Q: What is the starting design, and how does it sit on its target?

A: It is a 94-residue minibinder against a DNA-directed DNA polymerase from Pasteurellaceae, possibly a single domain of it.

Target: MQLLDLLHPDHKLNYNRVIEVVEQSSIFTPFQWIDALLAGKVNRAKRILSGLQAEDIQPVILLRTLQRELLTILELTKPQQQVCIINALPIQQIKSEFDRLKIWQNRRPLFLTAVQRLTYQKLYEIIQELANIERLAKQEFSNNVWEKLADLSVKICS

Starting binder: SKKEFAEELVEKFEEALEYFEKLSEEGGDEELYKKILFFLFRILVNLFFKEMPDALSPEDWELIMEFERNPDEKGIKKGIRFMKEKLLEFYERQ

Predicted complex (target, then binder):
Amino acid sequence: MQLLDLLHPDHKLNYNRVIEVVEQSSIFTPFQWIDALLAGKVNRAKRILSGLQAEDIQPVILLRTLQRELLTILELTKPQQQVCIINALPIQQIKSEFDRLKIWQNRRPLFLTAVQRLTYQKLYEIIQELANIERLAKQEFSNNVWEKLADLSVKICS
Amino acid sequence: SKKEFAEELVEKFEEALEYFEKLSEEGGDEELYKKILFFLFRILVNLFFKEMPDALSPEDWELIMEFERNPDEKGIKKGIRFMKEKLLEFYERQ
């Protein structure tokens, strides 16, 4: 983390270096990664993920942010009783759920795209894999966690 | 030690915030200032999770995610203040 090194208490602040570092840094956020996943744009999702890895973002931030978003989508794809059909909710019910879940207007098209691709069963499997990756992240430093996030990105987008 | 480091780091962050806010008020680049605020916030969040990944309540997580979701100047400043407070609280208990 170059910027943290510049802000270290043992160093006098070099404001021009702070500006230089900030201007050279990519502005990828975990939410941009998630939006690419919701849209099903696998190549963009992987590129953003690589940028976040290069900026040394703590993987647990990505895992917790993604978990929250996936649980929100899960509310839009509840299984139908009796026949265990795992499909998106009807469009009128989805609109009602958007209001209840307080999903911002500019993100609603992303959720509509995602629910057409991500069934309840698929979401459940993805959420279980996310929990497994989080367990590994707590026990390991590794490119293994980042590799698993990339694999999960492919699964979410397909 | 860790408490003193956290206090000194917070003071360094406040020094940087004051400088760049003044620069922005004196006709500086507003987009650069927002970018600096964003990266200062990101550093605090990243440091917090490096040091204490299990210390946040679910409610604290929700606030952090909200500050990041649609960052504007006011929201990012609130986020920075929140993260400085949490960092100091954690090290005070050490």

All structures and outcomes here are computed predictions of the interface, not measurements. The binder's first helix lies along target L7 to I19. Its second covers target L3, V22 and I27 and hydrogen-bonds to loop backbone, while its third meets target F31, I61, R64 and R68. Replaced residues are always the binder's, and the partners they touch are the target's.

Q: What does E8S + F49M do?

A: E8 rests on target P9, and F49 on Q58, V60 and I61. Predicted affinity is lower. Both new side chains keep the same partners, so contacts explain little, though flexible methionine may fit less snugly than a ring.

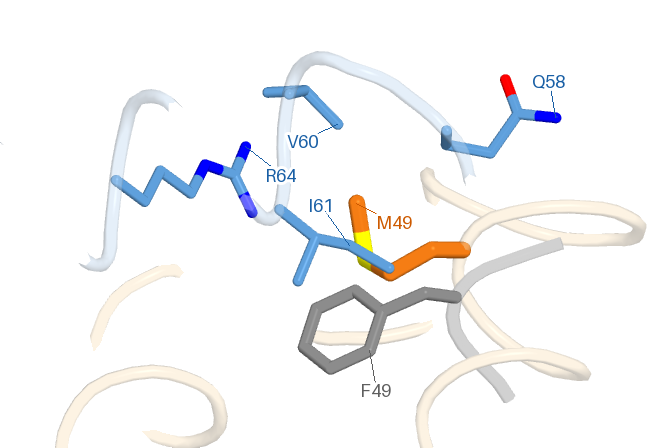
F49M beside target Q58, V60 and I61, with the old side chain gray, the new one orange and target residues blue. Each close-up shows one of several predicted models, with close polar atoms joined by dashes; the text goes by what most predictions agree on, which may be fewer bonds.

Q: What about K12Q + A16T?

A: Binder K12 lies against target L7, P9 and L13 and hydrogen-bonds to the H11 backbone, while A16 grazes L7, L13 and Y15. The modelled interaction gets weaker. No reliable pose emerges, so any reason is tentative, but branched threonine may crowd alanine's spot.

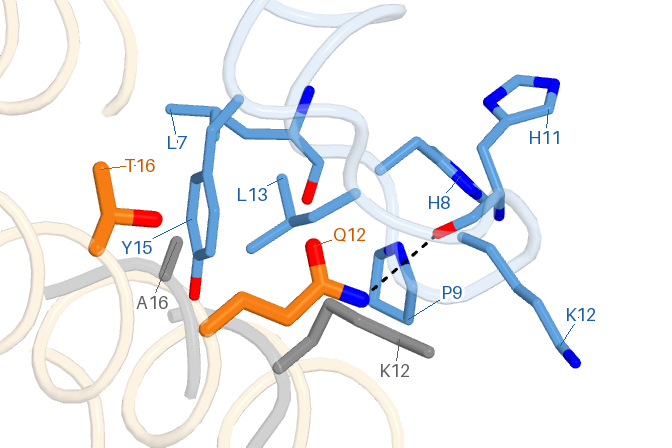
K12Q + A16T near target L7, P9, L13 and Y15.

Q: And K12R + I43R?

A: Binder K12 has those same partners, and I43 sits on target L3 and L4. This is a predicted gain, and the variant becomes the current lead. R12 now touches target K12. R43 keeps L3 and hydrogen-bonds to the backbone of M1 and E55. Arginine's long stem and polar tip plausibly suit a greasy patch bordered by exposed backbone, though neither replacement is tested alone.

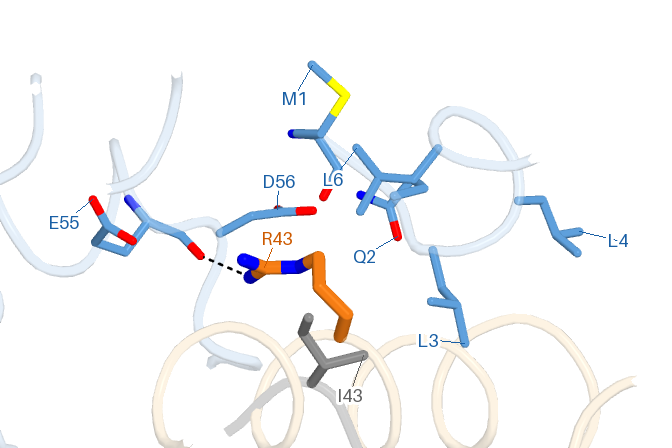
I43R with target M1, L3 and E55.

Q: How does F20I + W61L fare?

A: F20 covers target Y15, V18 and I19, and W61 covers V60, I61 and R64. Predicted affinity is much lower. The binder shifts, I20 has no lasting contact, and L61 only brushes target F31. Losing the phenyl ring may loosen the first helix's hydrophobic hold, but the two effects are not separated.

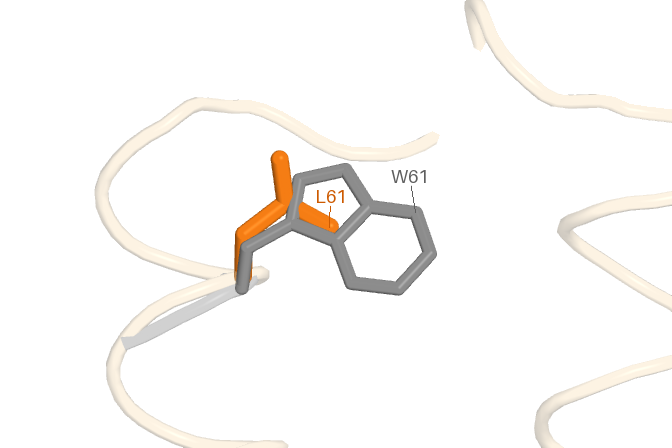
W61L, with the old binder laid onto the new pose and no target residue near enough to draw.

Q: What happens with Y19D + L32F?

A: Y19 leans on target Y15, and L32 lightly touches V22 and E23. The predicted loss is large, and the placement becomes uncertain. Aspartate exchanges an aromatic surface for a charge, and phenylalanine may be too bulky at this edge.

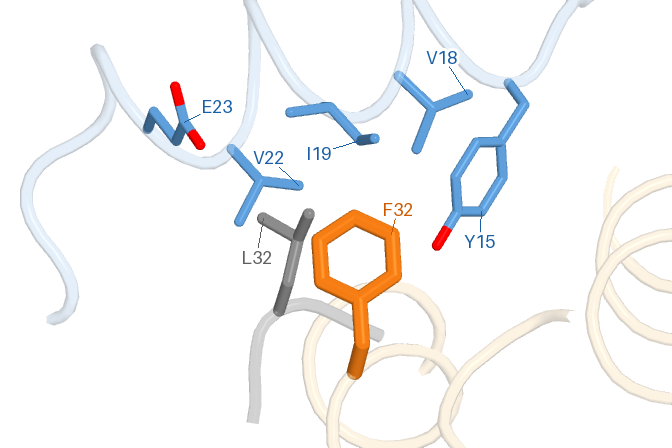
L32F near target I19, V22 and E23.

Q: What comes of F5M + R12Y?

A: In the current lead, F5 touches target L4 and R12 touches target K12. The modelled interaction gets weaker. M5 makes no consistent contact, and Y12 just reaches L7. Binder R43 also loses its M1 hydrogen bond and L3 contact, suggesting that the disturbance spreads to the second helix.

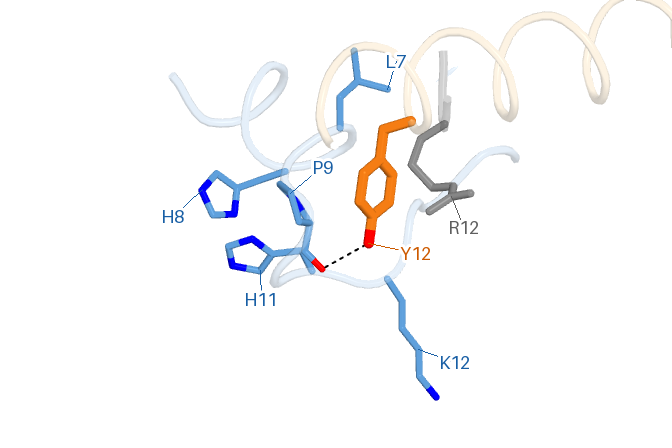
R12Y near target L7, P9 and K12.

Q: And P58V + E68V?

A: P58 has no regular partner, while E68 rests against target P30. Predicted affinity is lower. V58 picks up V60 and R64, but V68 falls out of contact. Valine may be too short at 68, and its branching is unfavorable in a helix.

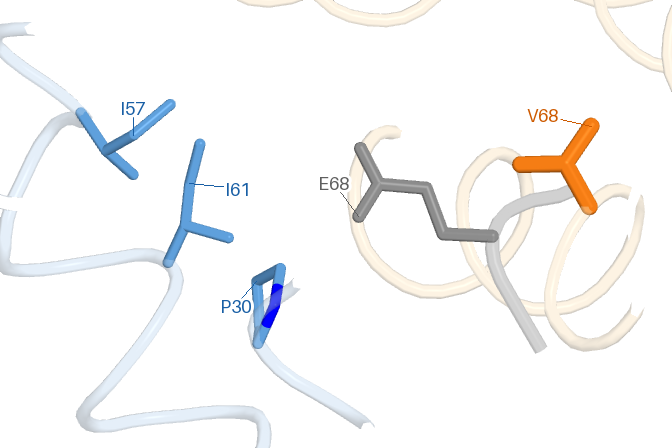
E68V near target P30, I57 and I61.

Q: What does P58D + R69Q do?

A: P58 is again unengaged. R69 touches target F31 but sits near the like charges of R68 and R107. The modelled interaction gets stronger, making this the current lead. D58 forms a salt bridge with target R64, while Q69 contacts P30 and F31 and hydrogen-bonds to the F31 backbone. Adding an acid and removing a positive charge both probably suit this arginine-rich surface.

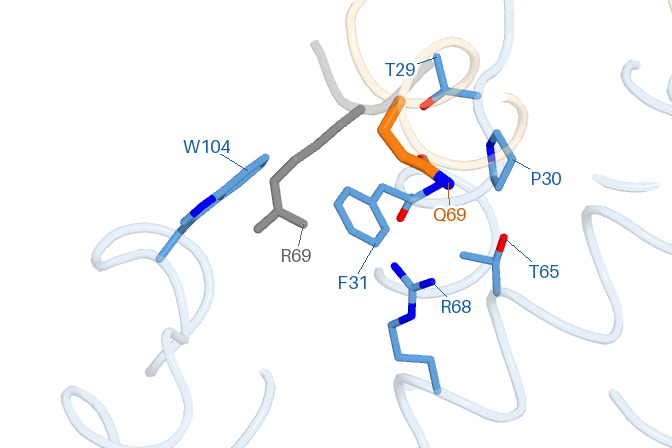
R69Q among target P30, F31 and R68.

Q: How about N46A + M65Q?

A: N46 hydrogen-bonds to target D56, including its backbone, and to Q58. M65 lies across I61, R64 and T65. The result is a large predicted loss. A46 merely grazes Q58, and Q65 turns to F31 and hydrogen-bonds with R68. That bond apparently cannot make up for the lost polar anchor and nonpolar packing.

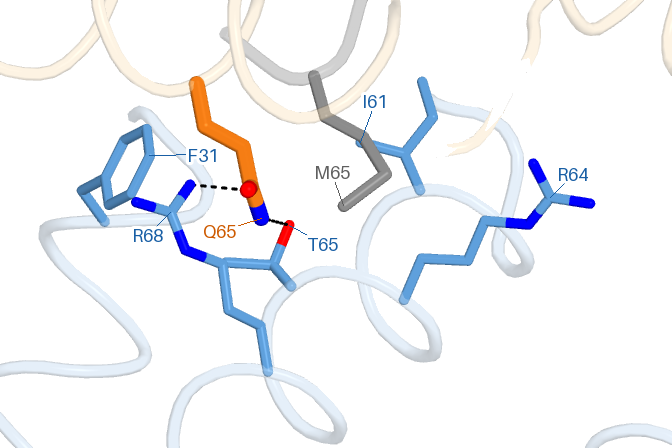
M65Q with target F31, I61, R64 and R68.

Q: What about L44V + V45H?

A: L44 contacts target L3, and V45 contacts Q58. Predicted affinity is far lower, with no dependable pose. Shortening one side chain while making its neighbor larger and more polar may spoil the second helix's fit.

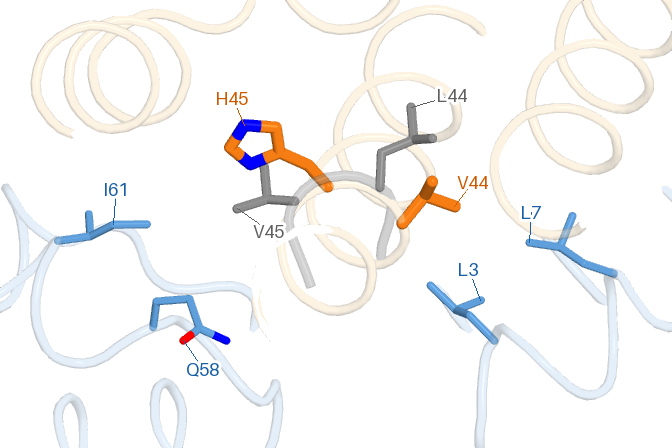
L44V + V45H near target L3, Q58 and I61.

Q: How does A16I + F38Y turn out?

A: A16 nestles against target Y15 and hydrogen-bonds to it through its own backbone, while F38 rests on I27. The modelled interaction gets weaker. The pose moves, with I16 meeting L7 and L13 instead, and Y38 touching I27 and T29. Extra bulk at 16 may push the helix away from Y15.

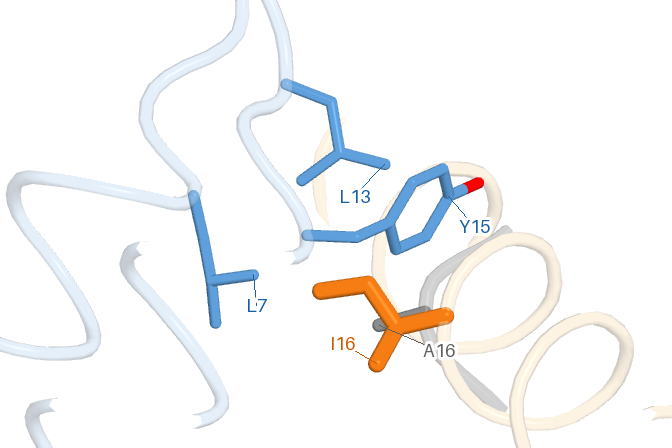
A16I near target L7, L13 and Y15, with the old binder laid onto the new pose.

Q: And R42P + N46S?

A: R42 hydrogen-bonds to the target F28 backbone and touches I57, while N46 holds D56 and Q58. A large predicted loss follows, and no trustworthy pose remains. Proline probably disrupts the helix as well as removing arginine's bond, and serine may fall short of asparagine's partners.

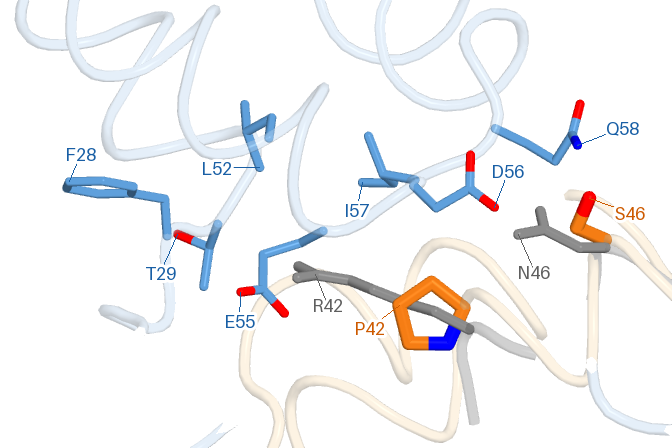
R42P + N46S near target F28, D56 and Q58, with the variant laid onto the earlier design's pose.

Q: What does A16I + L47W do?

A: A16 sits against target Y15, and L47 against L3. Predicted affinity is much lower. I16 touches only L13, W47 finds no stable partner, and binder I36 and F39 both lose target V18. The larger side chains may keep the helices from seating closely.

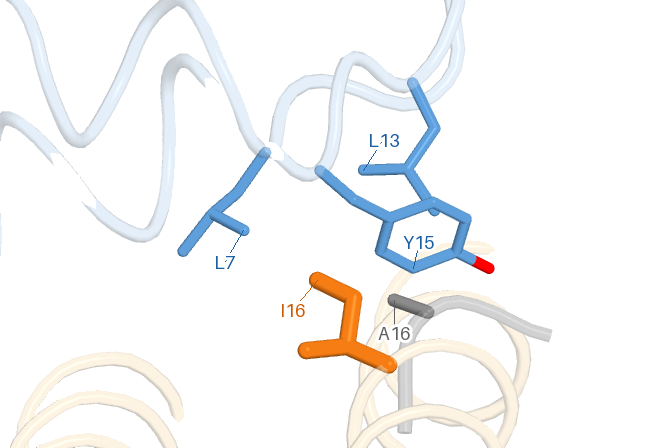
A16I beside target L7, L13 and Y15.

Q: What happens with K34A + E68R?

A: K34 skims target I27, while E68 lies on P30, I57 and I61. The modelled interaction gets far weaker, and the pose is unresolved. Reversing the charge at 68, near the target's arginines, is a plausible but unproven cause.

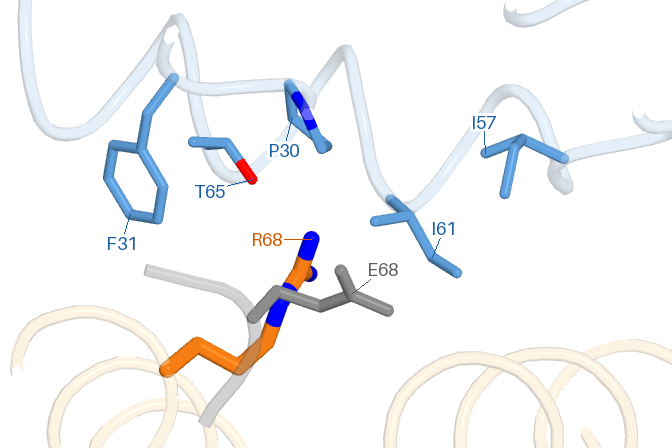
E68R near target P30, F31, I57 and I61.

Q: How does A16L + K35M fare?

A: A16 touches target Y15. K35 spans V22 and I27 and hydrogen-bonds to the S25 backbone. This brings a large predicted loss. L16 reaches L7, Y15 and V18, but M35 keeps only V22, and binder F39 loses M1 and V18. Methionine cannot supply lysine's hydrogen bond, and leucine's added contacts may come at the expense of its neighbors'.

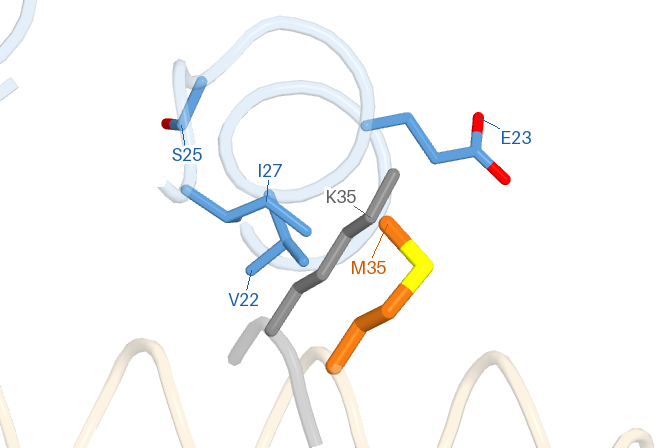
K35M with target V22, S25 and I27.

Q: What about S57T + W61L?

A: S57 is a loop residue with no settled partner, and W61 covers target V60, I61 and R64. Predicted affinity is higher, so this becomes the current lead. T57 stays out of contact, L61 only brushes R64, and binder I36 regains target V22. These contacts don't explain the gain. Tryptophan is evidently dispensable here, which hints that F20I drove the earlier loss, although that was on a different lead.

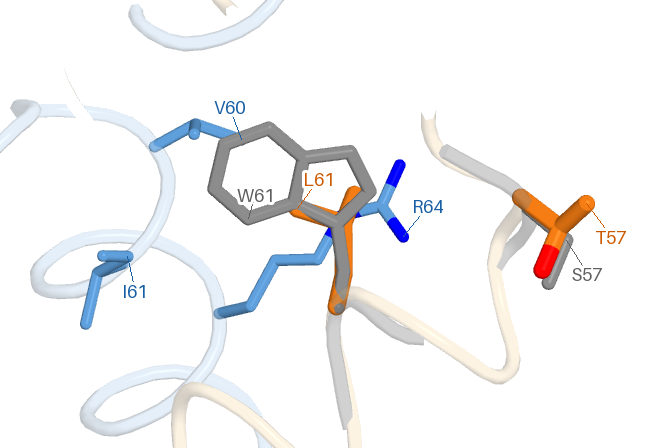
S57T + W61L near target V60, I61 and R64.

Q: And M65Q + M83A?

A: M65 lies across target I61, R64 and T65, while M83, in the fourth helix, has no persistent target contact. The modelled interaction gets much weaker. Q65 again switches to F31 and R68, and A83 remains unengaged. Both M65Q variants suffer, suggesting that methionine's packing matters, though M83A could also loosen the binder's fold.

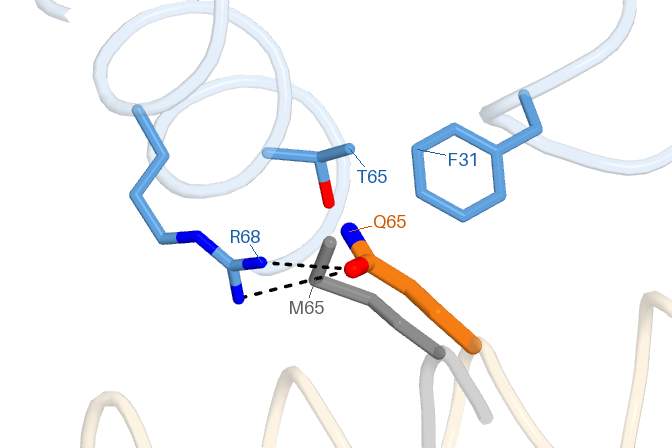
M65Q near target F31, T65 and R68, with the old binder laid onto the new pose.

Q: Which design is best overall?

A: The one carrying K12R + I43R + S57T + P58D + W61L + R69Q. Its predicted affinity is much higher than the starting design's, and its interface is confidently modelled.

Final binder: SKKEFAEELVERFEEALEYFEKLSEEGGDEELYKKILFFLFRRLVNLFFKEMPDALTDEDLELIMEFEQNPDEKGIKKGIRFMKEKLLEFYERQ

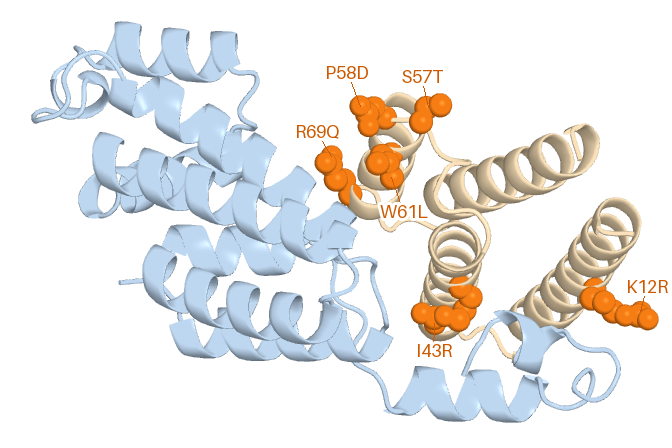
The final complex, with the target pale blue, the binder pale orange and side chains that differ from the start as orange spheres.

Q: What does this target want from a binder?

A: Replacements came in pairs, so individual roles are inferred. The predictions favor a hydrophobic center, with binder F20, I36 and F39 covering the target helix from Y15 to V22, small A16 and aromatic Y19 against target Y15, and L47 on target L3. Binder F49 and M65 provide nonpolar cover around target V60 and I61.

At the edges, they favor polar side chains that reach the target's loops: K35 beside I27, R42 to the F28 backbone, R43 to the E55 backbone, and N46 to D56 and Q58. Facing target R64 and R68, they favor acidic or neutral residues, as in binder D58, E66, E68 and Q69.

They disfavor extra bulk at binder positions 16 and 47, shorter side chains at 20 and 46, glutamine at 65, proline within the second helix, and positive charge near the target's arginines.